User: The target is the ribosomal silencing factor RsfS from Bacteroidota: MIKNRNFENQLIVDAVVDSMKSKKAKNIVVMDFGRMRQMVCDYFVICQAANTPQAEAIADSIIYNLRHTPGLHPIGIEGRQNAEWILLDYGSVVVHVFQEKARQFYRIEDLWADAEFTHVAETD

The starting nanobody, numbered sequentially, is: EVQLVESGGGLVQPGGSLRLSCAASGRTISNYAMAWFRQAPGQEREFVAGINWTGDYTLYADSVRGRFTNSRDNSKNTLYLQMNSLRAEDTAVYYCAAGDRRSIFRGMIPGAYDYWGQGTLVTVSS

Predicted starting complex, target first:
Amino acid sequence: MIKNRNFENQLIVDAVVDSMKSKKAKNIVVMDFGRMRQMVCDYFVICQAANTPQAEAIADSIIYNLRHTPGLHPIGIEGRQNAEWILLDYGSVVVHVFQEKARQFYRIEDLWADAEFTHVAETD
Amino acid sequence: EVQLVESGGGLVQPGGSLRLSCAASGRTISNYAMAWFRQAPGQEREFVAGINWTGDYTLYADSVRGRFTNSRDNSKNTLYLQMNSLRAEDTAVYYCAAGDRRSIFRGMIPGAYDYWGQGTLVTVSS
Repeated sequence: MIKNRNFENQLIVDAVVDSMKSKKAKNIVVMDFGRMRQMVCDYFVICQAANTPQAEAIADSIIYNLRHTPGLHPIGIEGRQNAEWILLDYGSVVVHVFQEKARQFYRIEDLWADAEFTHVAETD
Repeated sequence: EVQLVESGGGLVQPGGSLRLSCAASGRTISNYAMAWFRQAPGQEREFVAGINWTGDYTLYADSVRGRFTNSRDNSKNTLYLQMNSLRAEDTAVYYCAAGDRRSIFRGMIPGAYDYWGQGTLVTVSS
């Protein structure tokens, strides 16, 4: 039974999305793998940064905020050195921060098109 | 450790088919995400296809989608790449790669994988 996992996952996803919004990330997408039982995570949360400093700021904001609430540390971080595509692995939730060229080039949403997609509404 | 050995490369005419195999030893591949990459002379290593640890989810580069099929037989500890409708631009050394299940998250990046084979040459030429 995984009822508590879905609730906890939604709290993590919401905190990640809030952190992305606070740093003005664009094109925030949540991909839900709940119907794909052989996936090793439950969610991707994807966003776009305009440049390297913003990509780093988004990633740092996520790490800082999740450390405080709900008290999580990433189990893996990739791509931070050049910040073209940063991955933050929180186990059940995996965060992708892309710069535009990398997002267009890799098109990971197309690769995982069977996931359930939520496009987060942008706010001013 | 996992050791990977590719086979099945060779010379083929355009429009032809080849089937590549990647035999693993040392450990079973049943817990690994796996991928095929290729490298033509003077080019960077290019993603071809990825596959999750069970084989239920496969990823393809646009250039090969519809022509190549990535599959695995965990009971034989082997990964396969069926290549159909081959073109001159498919000419390359093909590499098998393996990493833990989470390697699939950035599965089109060579750095996601810890283990690599030596490669097998595929030449598509009339």

Advisor: All structures and effects described here come from computation, not from experiment.

User: The first step mutates the binder with D56T, Y57V, F105L and I109L. What happens?

Advisor: In CDR2, D56 grazes target Q38, while Y57 lies against target M36, Q38, M39 and W112. In CDR3, F105 sits on target V40, C41, F44 and V94, and I109 on target W85 and Y106. Computed binding goes up, making this the incumbent. T56 hydrogen-bonds to Q38 and the R37 backbone. V57 keeps M36 and W112, L105 keeps all but C41, and L109 keeps the same partners. The new hydrogen bonds may help, but no mutation can be credited alone.

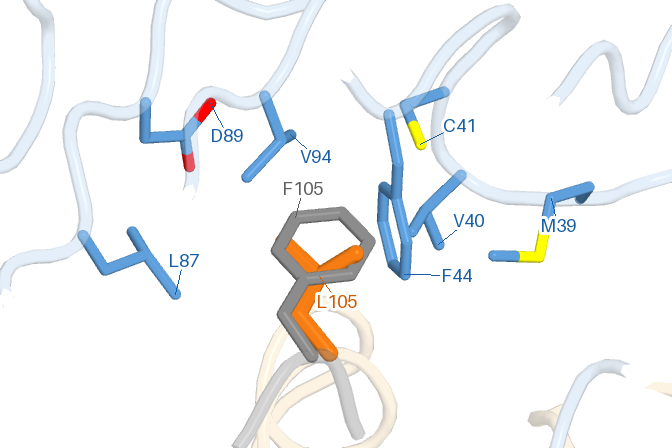
F105L near target V40, F44 and V94, with the old side chain gray, the new one orange and target residues blue. Throughout, dashed lines are the polar contacts of just the one model drawn; the description keeps to bonds found in a majority of the models.

User: What about N52S, T54S, L105V and L109R?

Advisor: N52 and T54 hydrogen-bond to target Q38, while L105 and L109 cover their hydrophobic patches. The set is predicted to impair binding severely, and no reliable pose emerges. A smaller side chain at 105 or a charge at 109 could be responsible, as could the CDR2 changes.

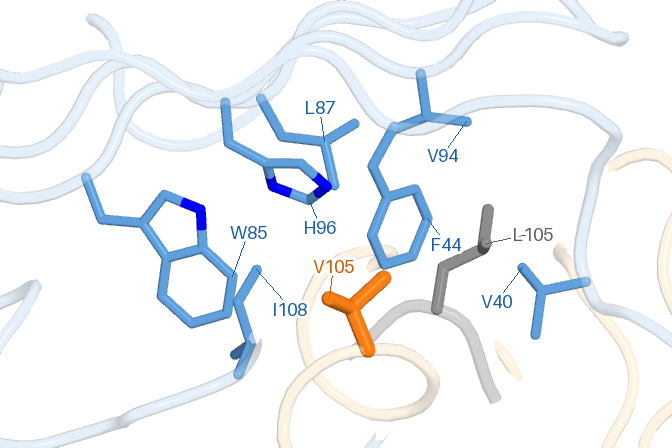
L105V near target V40, F44 and V94.

User: And V57R, D100S, L105H and L109Q?

Advisor: V57 rests on target M36 and W112, D100 has no lasting contact, and both leucines meet hydrophobic surfaces. Computed binding falls sharply, leaving the binder's placement uncertain. Putting polar groups on several nonpolar patches is a plausible cause.

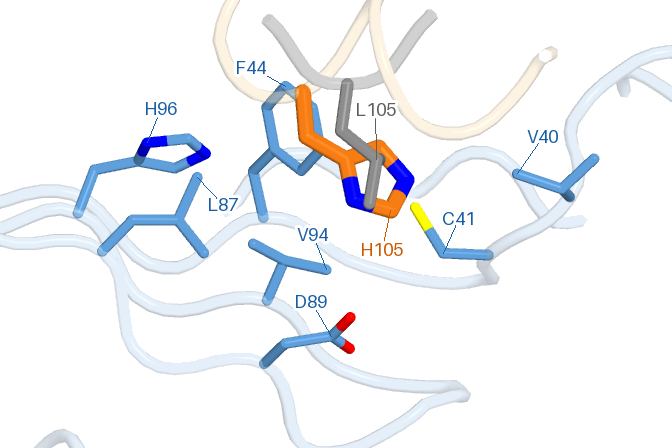
L105H beside target V40, F44 and V94.

User: How do T54N, T56D, V57D and M108P fare?

Advisor: T54 and T56 hydrogen-bond to the target's R37–Q38 stretch, V57 meets target M36 and W112, and M108 touches target W85, Y106 and L111. Predicted binding drops steeply. N54 and D56 lose the hydrogen bonds, D57 only brushes M39, and P108 gives up W85. Polar and nonpolar losses probably both contribute.

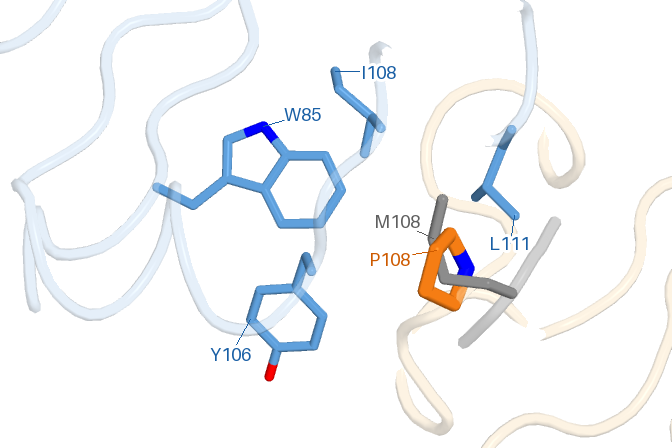
M108P among target W85, Y106, I108 and L111.

User: What does R102M do alone?

Advisor: This CDR3 arginine forms a salt bridge with target D89, hydrogen-bonds to the target backbone at V40 and G91, and touches target I75. The mutation is predicted to impair binding greatly, with no dependable pose. Methionine is long but lacks the charge and donor groups that likely anchor the loop.

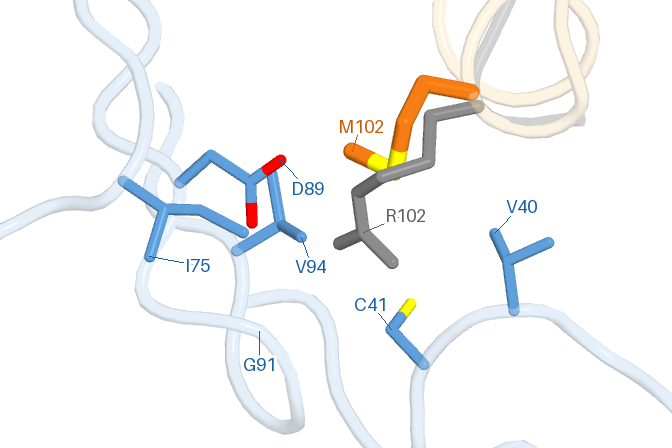
R102M, placed on the earlier design's pose, near target V40, D89 and G91.

User: And T56S?

Advisor: T56 hydrogen-bonds to target Q38 and the R37 backbone. Computed binding is essentially unchanged, so the incumbent stays. Serine makes the same bonds, suggesting that the hydroxyl matters more than threonine's methyl.

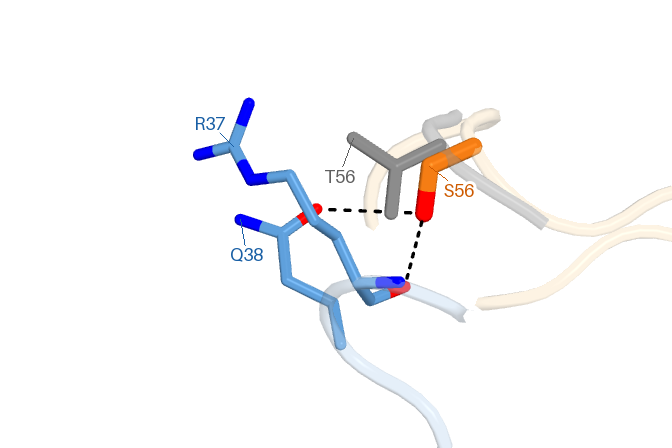
T56S beside target R37 and Q38.

User: What about L105S?

Advisor: L105 nestles against target V40, F44 and V94. Computed binding goes down heavily, and the complex has no trustworthy pose. A small polar side chain presumably leaves this hydrophobic patch unfilled.

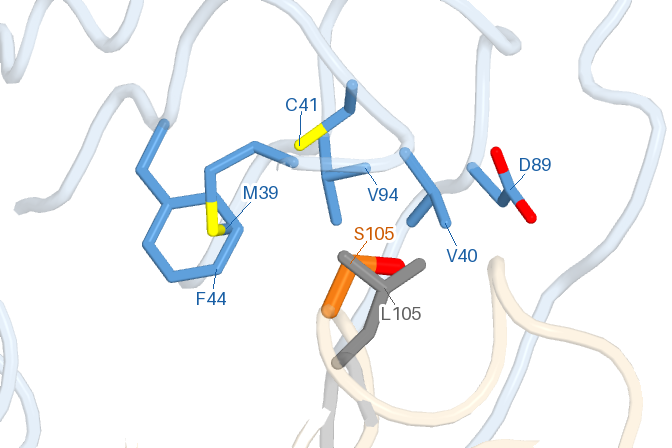
L105S near target V40, F44 and V94.

User: And L105I?

Advisor: Leucine again starts on target V40, F44 and V94. This mutation is predicted to improve binding and joins the incumbent. Isoleucine touches the same residues, and binder R102 loses target I75, so the contacts do not explain the gain. Branching nearer the backbone may fit the patch better.

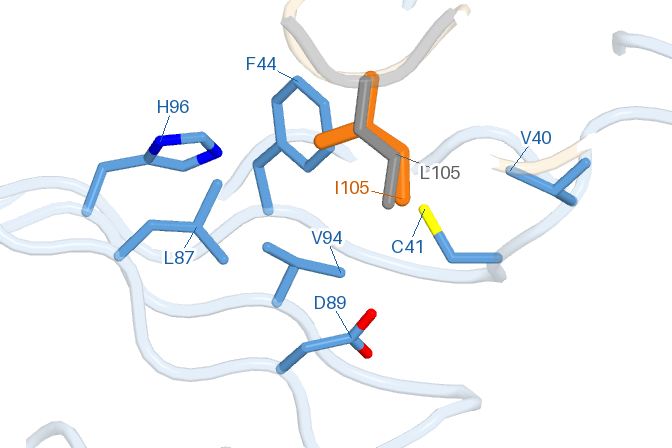
L105I against target V40, F44 and V94.

User: Next come V57D, R101A, I105Y and L109I. What follows?

Advisor: V57 contacts target M36 and W112, R101 skims target V40, I105 fills the patch at target F44, and L109 meets target W85 and Y106. A large fall in computed binding follows, with no credible pose. A charge at 57 or a bulky tyrosine at 105 may fit poorly, though neither is isolated.

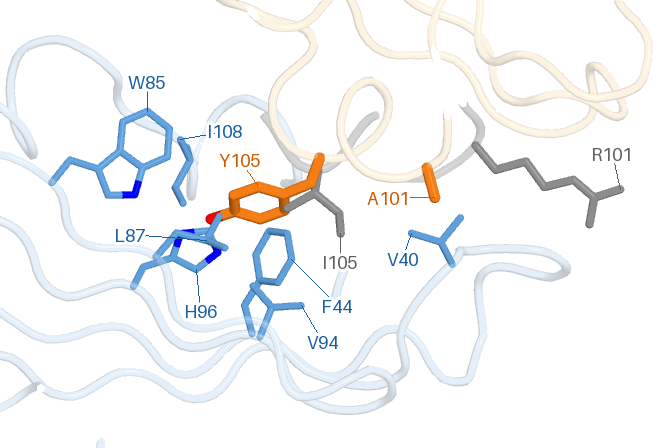
I105Y and R101A, placed on the earlier design's pose, with target V40, F44 and V94.

User: What does L59M do?

Advisor: L59, in CDR2, leans on target L111 and W112. The swap is predicted to impair binding markedly. Methionine keeps W112 but loses L111, and binder T56 loses its bond to the target R37 backbone. The unbranched chain may hold CDR2 in place less well.

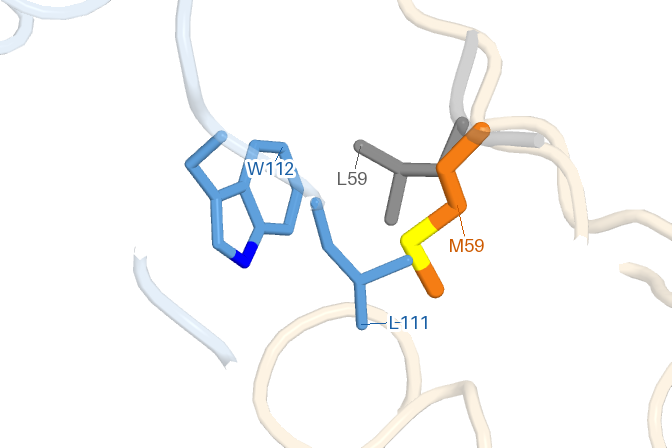
L59M beside target L111 and W112.

User: And R106E?

Advisor: Binder R106 lies along target E78, W85 and L87, forming a salt bridge with E78. Computed binding plunges, and no pose is convincing. Reversing the charge likely turns attraction to E78 into repulsion.

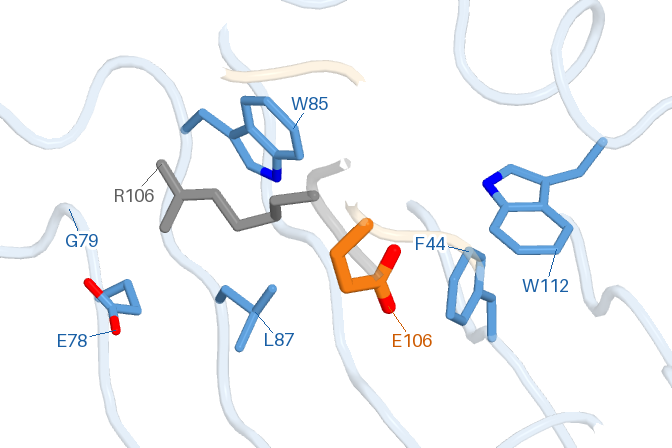
R106E, placed on the earlier design's pose, near target E78, W85 and L87.

User: How about I104A?

Advisor: I104, in CDR3, spans target V40 and W112. Predicted binding goes down substantially. Alanine hardly reaches W112, while binder V57 loses W112 and binder T56 its bond to target Q38. Isoleucine's bulk seems to support the neighbouring CDR2 contacts as well as its own.

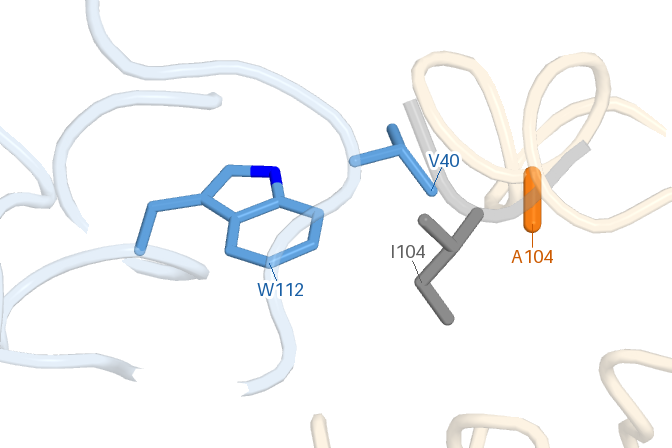
I104A with target V40 and W112.

User: What about T56L, L59Y, R106Y and L109I together?

Advisor: T56 bonds to target R37 and Q38, L59 meets target L111 and W112, R106 pairs with target E78, and L109 touches target W85 and Y106. Together they are predicted to impair binding strongly. Y59 and I109 keep their partners, but L56 merely rests on Q38, and the tyrosine at binder 106 retains only W85. The lost hydrogen bonds and salt bridge are the likeliest causes.

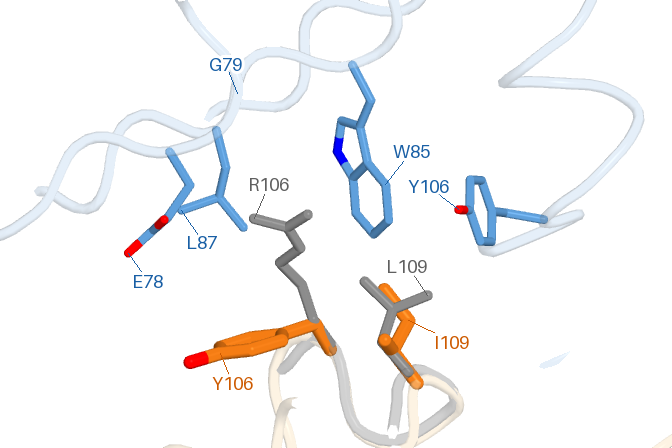
R106Y and L109I near target E78, W85, L87 and Y106.

User: And R102L?

Advisor: R102 engages target D89 and the backbone of V40 and G91. Computed binding declines drastically, without a reliable pose. Like methionine, leucine offers neither charge nor side-chain hydrogen bonds, which suggests that nonpolar bulk cannot substitute here.

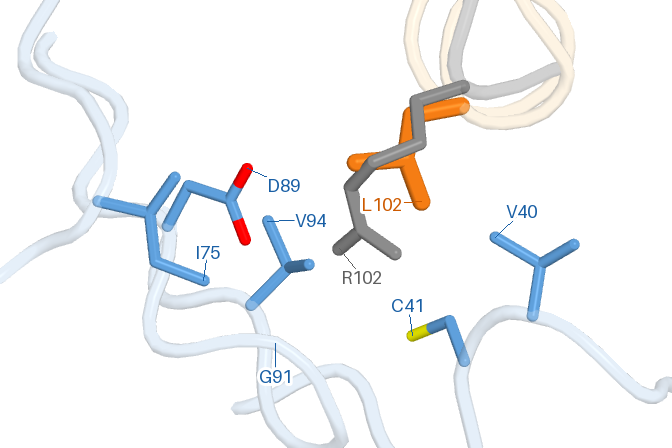
R102L near target V40, D89 and G91.

User: What does L109I do by itself?

Advisor: L109 rests on target W85 and Y106. Computed binding holds about level, and the incumbent is kept. Isoleucine touches both rings too, so either shape seems to suit them. This mutation probably did not drive the losses in the combinations containing it.

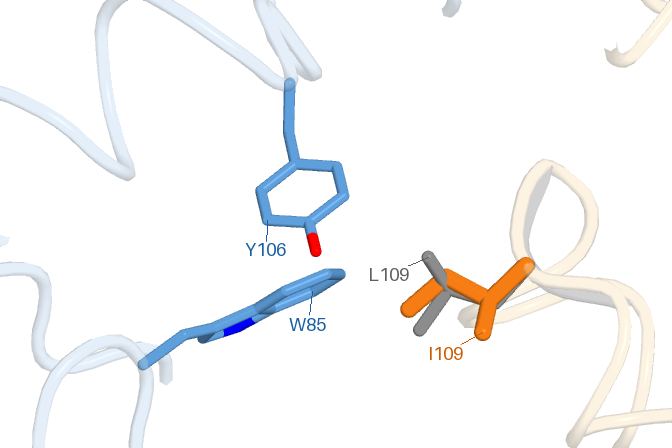
L109I against target W85 and Y106.

User: And I105M?

Advisor: I105 sits against target V40, F44 and V94. Predicted binding falls a long way. Methionine reaches the same residues, so the contacts leave this unexplained. Its flexible chain may fit less snugly than leucine or isoleucine.

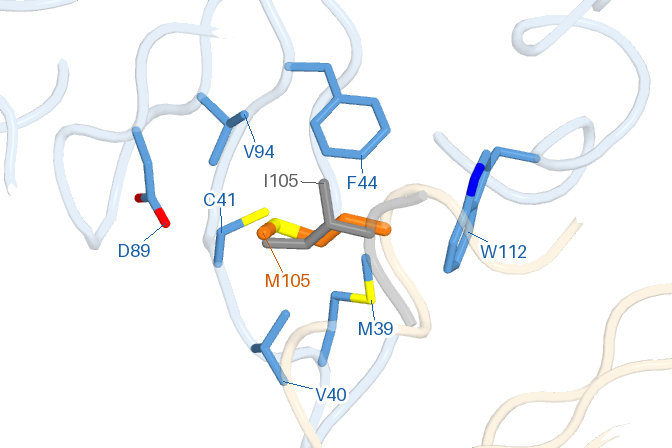
I105M against target V40, F44 and V94.

User: What about W53I?

Advisor: W53, in CDR2, covers target Q38 and V40. The mutation is predicted to impair binding badly, and no clear pose remains. Isoleucine probably cannot replace the broad, flat ring on this target loop.

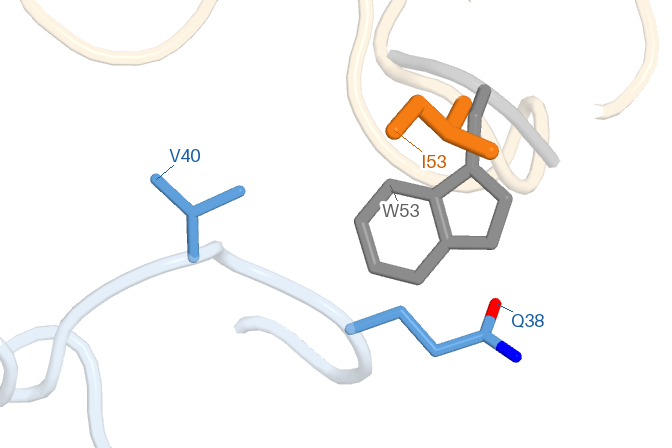
W53I, placed on the earlier design's pose, near target Q38 and V40.

User: And R106G?

Advisor: Binder R106 pairs with target E78 and lies on W85 and L87. Computed binding goes down sharply. Glycine makes no persistent target contact. With glutamate also faring poorly, the position appears to favor a long, positively charged side chain.

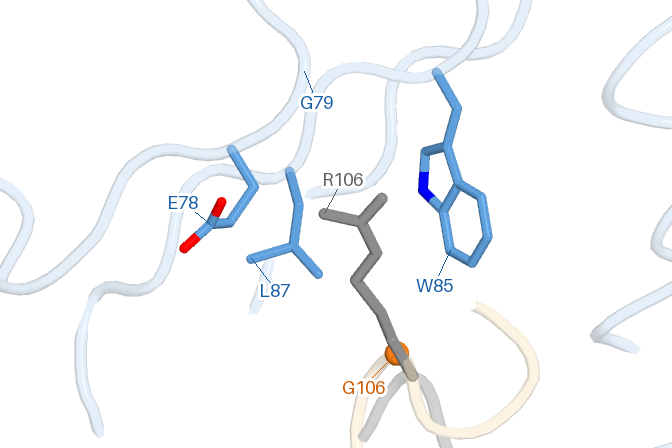
R106G near target E78, W85 and L87.

User: Which design comes out best overall?

Advisor: The incumbent carrying D56T, Y57V, F105I and I109L is predicted to bind far better than the start, with a confidently modelled interface. Its sequence is: EVQLVESGGGLVQPGGSLRLSCAASGRTISNYAMAWFRQAPGQEREFVAGINWTGTVTLYADSVRGRFTNSRDNSKNTLYLQMNSLRAEDTAVYYCAAGDRRSIIRGMLPGAYDYWGQGTLVTVSS

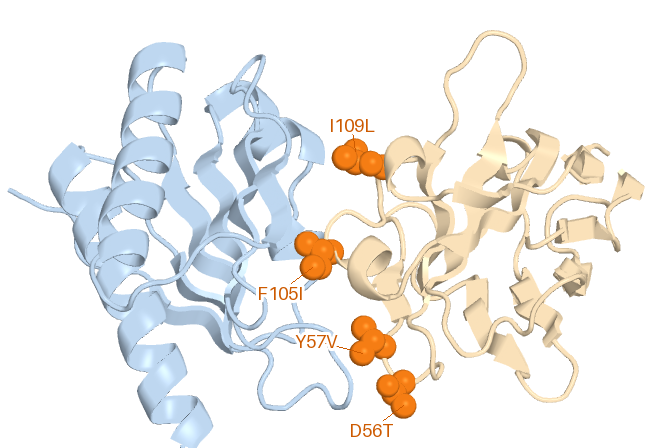
The final complex, with the target pale blue, the binder pale orange and side chains that differ from the start as orange spheres.

User: What does this target want from a binder?

Advisor: The predictions favor a hydrophobic CDR3 held by arginines. Binder R102 pairs with target D89 and nearby backbone, and binder R106 with target E78. Isoleucine is the preferred residue tried at binder 105, against target V40, F44 and V94. Binder 104 needs bulk against target V40 and W112, while 109 accepts leucine or isoleucine on target W85 and Y106.

In CDR2, they favor tryptophan at 53, a small hydroxyl side chain at 56 for target R37 and Q38, and leucine at 59 for target L111 and W112. Binder N52, T54, V57 and M108 also make contacts, but are changed only in combinations, so their individual needs are less certain.

The predictions disfavor replacing either arginine, shrinking 53 or 104, and putting serine at 105. Hydrophobicity alone is not enough, since methionine at 59 or 105 sharply lowers computed binding.